Researcher: A tryptophan on one of the target's strands stands out at this site, among arginines and small nonpolar residues. The target is an SPP1 family predicted phage head-tail adaptor from Breoghania, possibly one domain of it, and the binder is a 68-residue helical minibinder.

Target: MTRISDLATRLTVQRPVITDDGAGGAVTSFEPAGAIWGAVMVRGMAERFSDERLDGVVTHRIRLRAPSQVAGGWRLIKGARVFRVLAASDPDDRGRWLDLLAEEEGL

Starting binder: SEEEEKLDKEFLKQNLSDIIEVIRIMGYSEKFVKKYKKLKADPTKTADEIGEEAEKIKKELEKFIASQ

How do they meet?

Modeller: The structures are computed, so every effect on binding is a prediction too. The binder's first helix lies across that tryptophan, Trp37, and reaches the target's Arg65 and Leu7. Its third helix touches the target's Trp37 and Ile4. Each round is compared with the template, the best design so far.

Researcher: The binder's Asn15 rests on target Leu7 and hydrogen-bonds to its backbone, while Val22 has no steady contact. What about Asn15→Gln with Val22→Ile?

Modeller: The pair ranks higher and becomes the template. Gln15 keeps both interactions, Ile22 grazes Leu7, and binder Phe11 gains contact with target Trp97. Slightly longer side chains may fit better, though neither mutation can be credited alone.

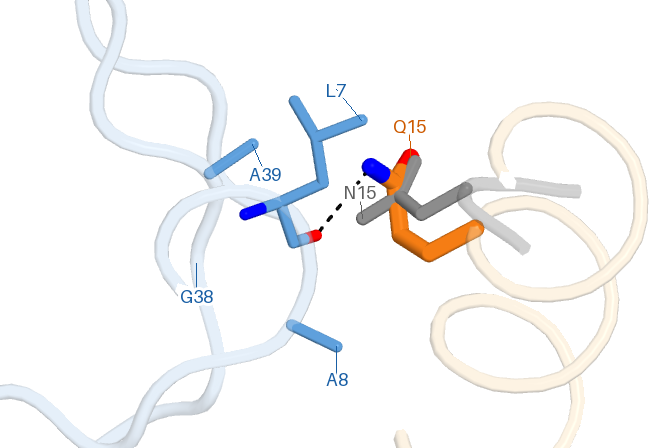
Asn15→Gln near target Leu7, Ala8, Gly38 and Ala39, with the old side chain gray, the new one orange and target residues blue. The close-ups each come from a single predicted structure, whose polar contacts are dashed; the text counts only contacts that most of the models share.

Researcher: Binder Leu12 lies against target Trp37. How does Leu12→Val fare?

Modeller: It is predicted to weaken binding greatly. Val12 still touches Trp37, but Phe11 loses target Trp97 and Gln15 loses its hydrogen bond. The shorter, beta-branched side chain may seat the helix differently.

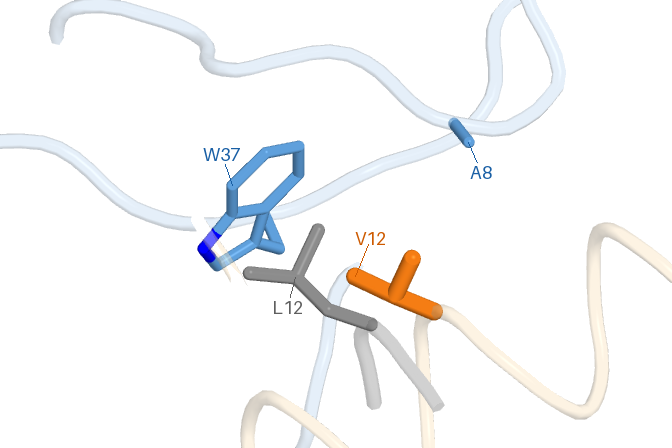
Leu12→Val beside target Ala8 and Trp37.

Researcher: And Leu12→Met, at that same contact with Trp37?

Modeller: The calculation strongly disfavors it. Met12 touches target Ala8 as well as Trp37, and binder Asp48 gains a hydrogen bond to Trp37, so the contacts don't explain the drop. Leucine's particular shape may matter more than greasiness alone.

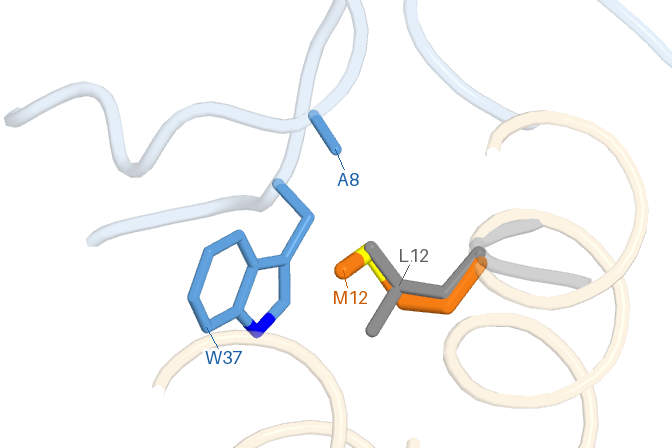
Leu12→Met beside target Ala8 and Trp37.

Researcher: Binder Leu7 brushes target Arg65, Ala66 and Pro67. Phe11 sits against target Trp37, Gly38, Arg63, Arg65 and Trp97. What do Leu7→Met and Phe11→Leu do?

Modeller: By the model, this variant is far less likely to bind, and it finds no reliable pose. Leucine probably cannot replace a flat ring lying among tryptophans and arginine side chains, although Met7 may share the blame.

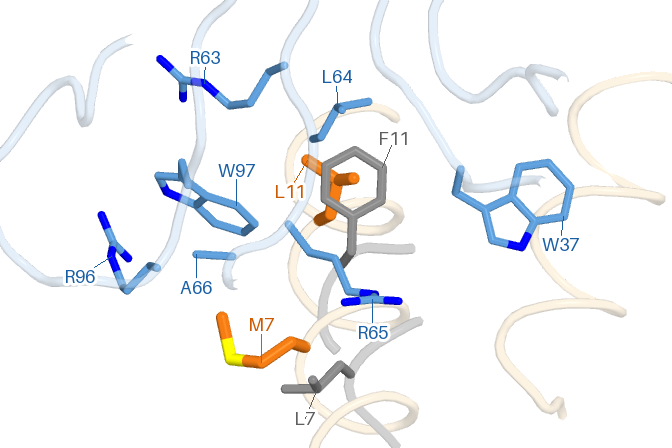
Phe11→Leu and Leu7→Met, with target Trp37, Arg63, Arg65, Ala66 and Trp97.

Researcher: Take Phe11→Thr, in that same pocket, with Ala47→Val, where the binder's third helix just reaches target Trp37.

Modeller: That ranks far lower, with no dependable placement. Small, polar threonine would leave much of the pocket empty, and valine might crowd Trp37. The two effects can't be separated.

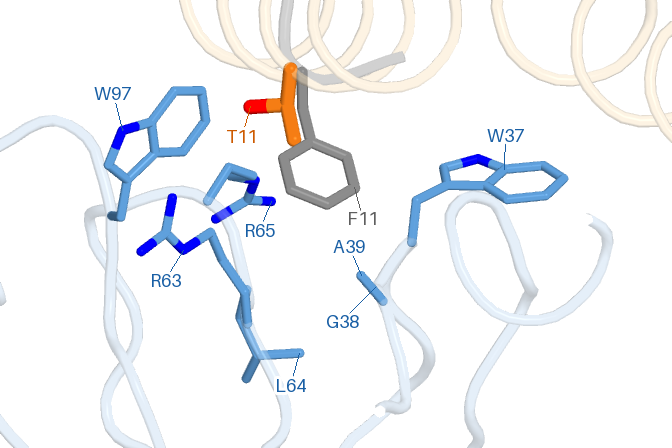
Phe11→Thr laid onto the template's pose, among target Trp37, Gly38, Arg63, Arg65 and Trp97.

Researcher: Binder Leu12 touches Trp37, and Ile19 rests on the target's Ile4 and Leu7. What comes of Leu12→Tyr with Ile19→Val?

Modeller: Together they are predicted to be very harmful, and the model cannot place the binder with confidence. Tyrosine may be too bulky beside Trp37, while valine would offer less surface to the nonpolar patch.

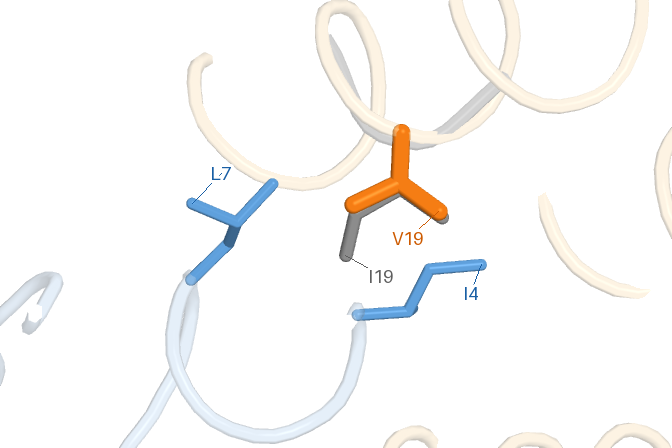
Ile19→Val laid onto the template's pose, near target Ile4 and Leu7.

Researcher: Binder Asp8 lies against Trp37 and forms a salt bridge with target Arg65, which binder Leu7 skims. How about Leu7→Val and Asp8→Ser?

Modeller: The pair is heavily disfavored by the calculation, and no trustworthy pose emerges. Serine removes the charge that pairs with Arg65, a plausible cause, though both replacements also suit a helix less well.

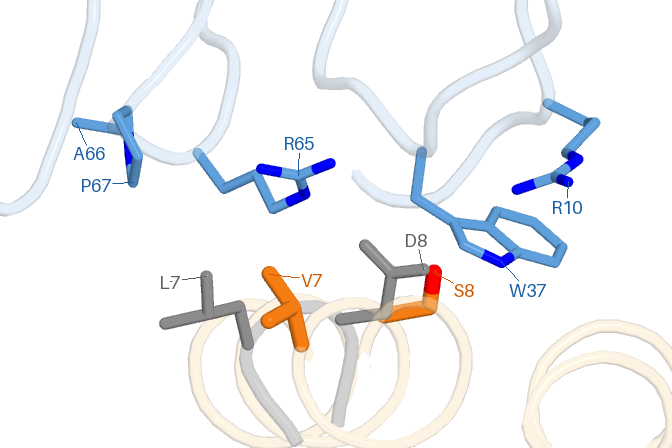
Asp8→Ser and Leu7→Val, with target Arg10, Trp37, Arg65, Ala66 and Pro67.

Researcher: What if those two binder residues by Arg65 become aromatic, with Leu7→Trp and Asp8→Tyr?

Modeller: Predicted binding weakens sharply, and the pose is again uncertain. Rings can stack on arginine, but here they may not make up for the missing negative charge, or may simply not fit.

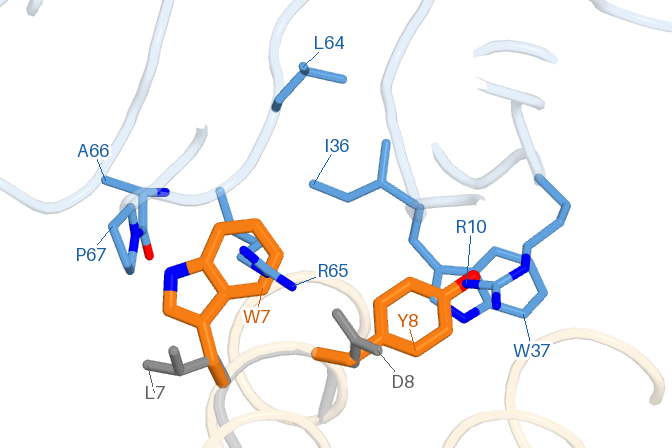
Asp8→Tyr and Leu7→Trp laid onto the template's pose, near target Arg10, Trp37, Arg65 and Pro67.

Researcher: Binder Phe11 and Leu12 both lean on Trp37. What happens with Phe11→Trp and Leu12→Gln?

Modeller: The variant ranks far below the template and has no convincing pose. Glutamine puts a polar group against the indole, and tryptophan may overfill the pocket. Since other changes to Leu12 are costly alone, this says little about Trp11 itself.

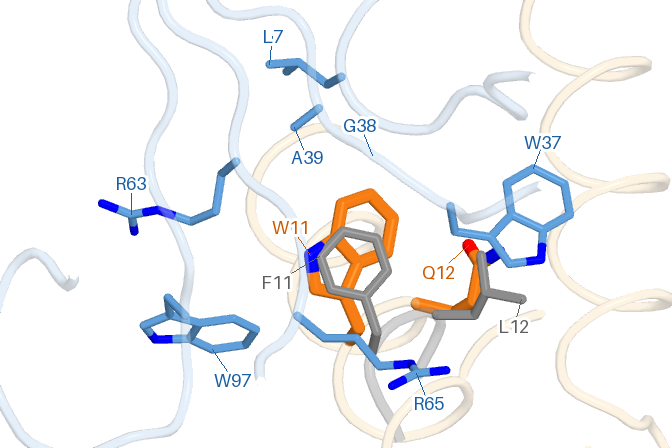
Phe11→Trp and Leu12→Gln, with target Leu7, Trp37, Arg63, Arg65 and Trp97.

Researcher: Binder Gln14 lightly touches target Trp97, and Asp18 has no lasting contact. What about Gln14→Glu with Asp18→Glu?

Modeller: This design is much more likely to bind, by the model, and becomes the template. Glu14 settles against Trp97, Glu18 still has no steady partner, and binder Asp48 hydrogen-bonds to Trp37. Added negative charge may suit the arginine-rich surface, and glutamate favors helices more than aspartate does. No new salt bridge appears, however, and each mutation's share is unknown.

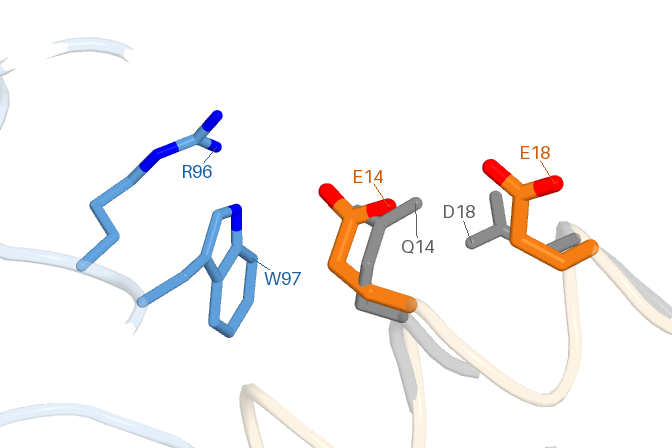
Gln14→Glu and Asp18→Glu, with target Arg96 and Trp97.

Researcher: Lys38, in the binder's second helix, makes no regular contact with the target. Does Lys38→Ala matter?

Modeller: It ranks lower. Ala38 has no steady contact either, so the interface offers no explanation. The lysine might support the binder's own fold.

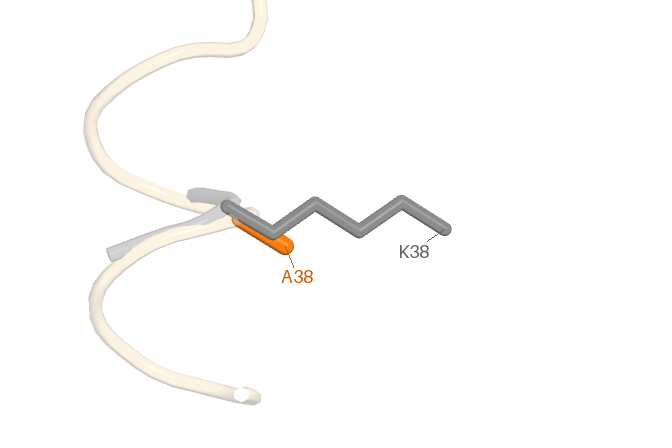
Lys38→Ala, with no target residue close enough to be drawn.

Researcher: In the binder's third helix, Ala47 grazes target Trp37 and Glu62 grazes target Met1. How do Ala47→Asn and Glu62→Tyr fare?

Modeller: They are predicted to do considerable harm. Asn47 presses against Trp37, and Tyr62 lies on target Ile4 and hydrogen-bonds to its backbone, but Asp48 loses its bond to Trp37. The new contacts may come at the cost of how the helix sits, and either mutation could be responsible.

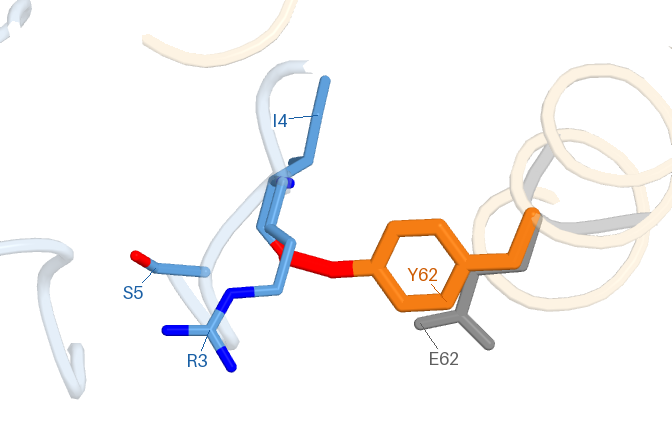
Glu62→Tyr near target Arg3, Ile4 and Ser5, with the old binder laid onto the new pose.

Researcher: Tyr36, in the binder's second helix, only just meets target Ile4. What does Tyr36→Phe do?

Modeller: It is predicted to strengthen binding and joins the template. Phe36 has no steady target contact, but binder Gln15 shifts its packing and backbone hydrogen bond from target Leu7 to Ala8, and binder Lys58 now bonds to Leu7's backbone. The effect looks indirect, perhaps because losing the hydroxyl lets the helices pack differently.

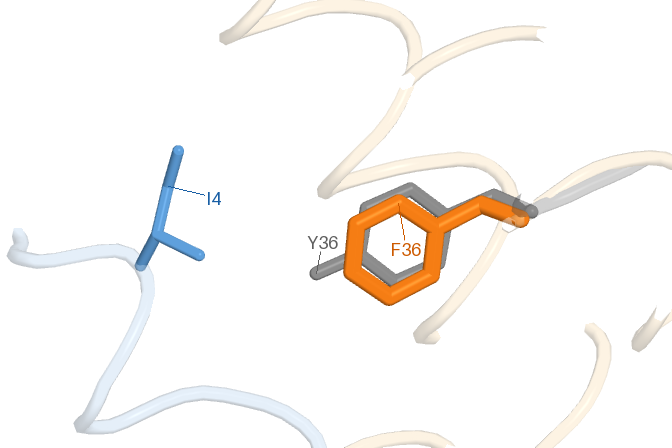
Tyr36→Phe near target Ile4.

Researcher: Binder Ile22 and Leu61 both rest on target Ile4. What about Ile22→Leu with Leu61→Arg?

Modeller: The pair is predicted to be harmless, ranking about level, so the template stays. Leu22 keeps its contact, Arg61 only brushes Ile4, and binder Ile23 moves against it. Neighboring nonpolar residues may be able to compensate for one another here.

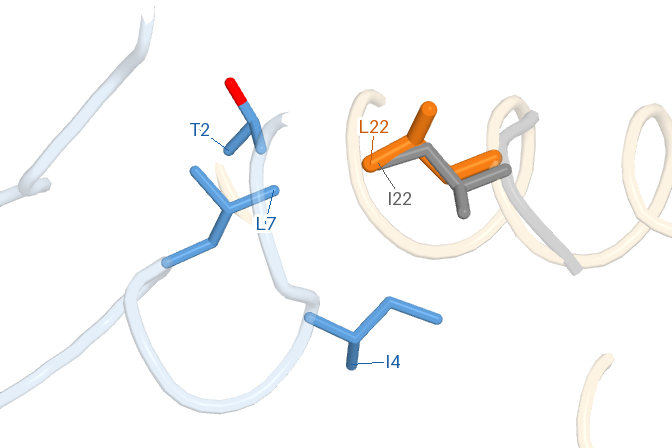
Ile22→Leu near target Thr2, Ile4 and Leu7.

Researcher: Binder Asp8 pairs with Arg65, and Phe11 fills the pocket between Trp37 and Trp97. What follows from Asp8→Lys and Phe11→Pro?

Modeller: Binding becomes far less likely in the model, with no credible pose. Lysine would face a like charge, while proline removes the ring and tends to break helices. Either could be enough.

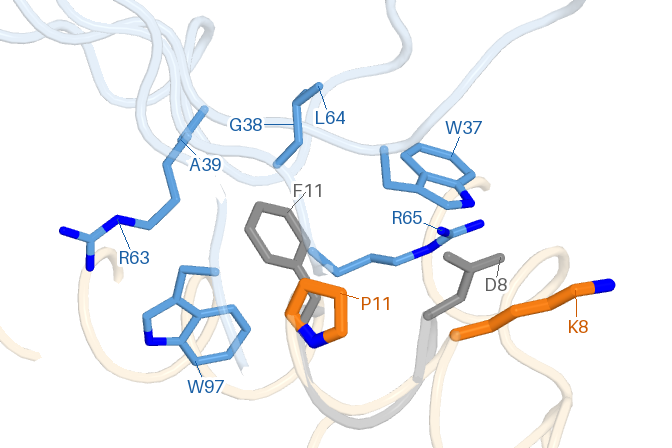
Phe11→Pro and Asp8→Lys laid onto the template's pose, among target Trp37, Arg63, Arg65 and Trp97.

Researcher: Binder Glu4 skims target Arg65, and Ile23 skims target Ile4. How do Glu4→Trp and Ile23→Trp compare with the template?

Modeller: The calculation disfavors them. Trp4 lies on target Pro67, Trp23 lies on Ile4, and Lys58 gains a hydrogen bond to target Ser5's backbone, but Gln15 loses its bond to Ala8. Bulk at the edges may shift the center, and removing an acid near Arg65 could also cost something.

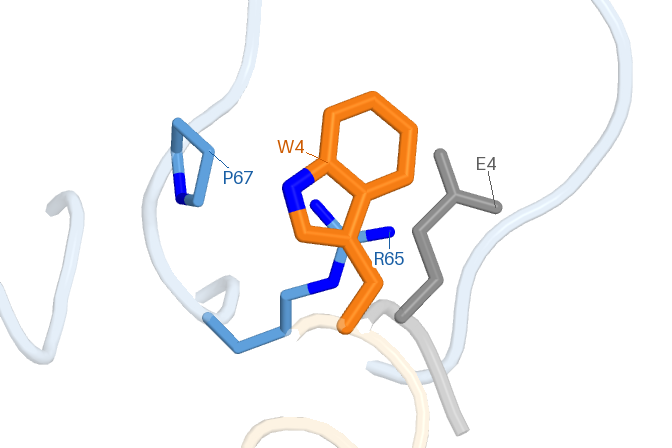
Glu4→Trp near target Arg65 and Pro67.

Researcher: Gly51, in the binder's third helix, is in faint contact with Trp37. What about Gly51→Leu?

Modeller: It ranks much lower, and the binder has no well-defined placement. Glycine probably leaves room that a leucine would crowd, either against Trp37 or within the binder.

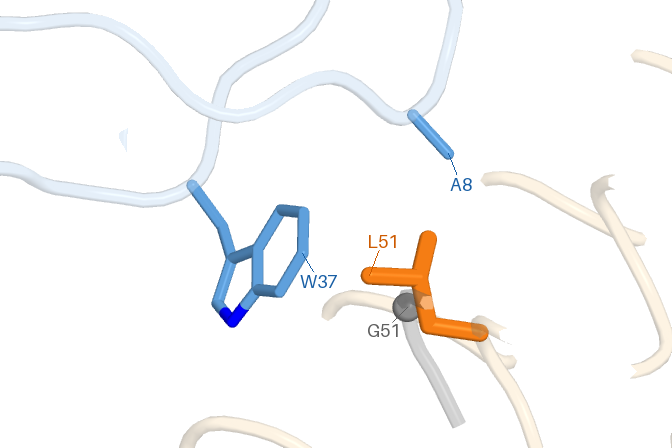
Gly51→Leu near target Ala8 and Trp37.

Researcher: Which design is best overall?

Modeller: The one carrying Asn15→Gln, Val22→Ile, Gln14→Glu, Asp18→Glu and Tyr36→Phe. It ranks far above the start, and its predicted interface is confident.

Final binder: SEEEEKLDKEFLKEQLSEIIEIIRIMGYSEKFVKKFKKLKADPTKTADEIGEEAEKIKKELEKFIASQ

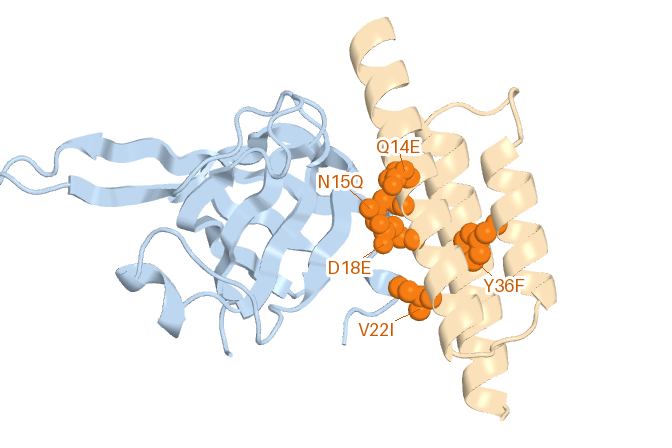
The whole final complex, with the target pale blue, the binder pale orange and side chains that differ from the start as orange spheres.

Researcher: What does this target want from a binder?

Modeller: The predictions favor a close fit around the target's Trp37. On the binder, that means leucine at 12 and no side chain at 51, both supported by single mutations. They also favor phenylalanine at 11, between the target's tryptophans, and aspartate at 8, facing Arg65, although those positions change only in paired mutations.

Around this core, the favored binder has Glu14 on target Trp97, with Glu18 a helical turn away. Asp48 hydrogen-bonds to Trp37, and Gln15 and Lys58 bond to the backbone of the target's Leu7 and Ala8 loop. Nonpolar residues at 19, 22 and 61 cover target Ile4, where some variation appears tolerated. Phe36 and Lys38 are preferred despite having no steady target contact.

By these predictions, avoid reshaping Leu12, filling the space at Gly51, or giving up the ring at 11 or the acid at 8. Be wary of large aromatics at the rim, since variants that add contacts there can still rank lower.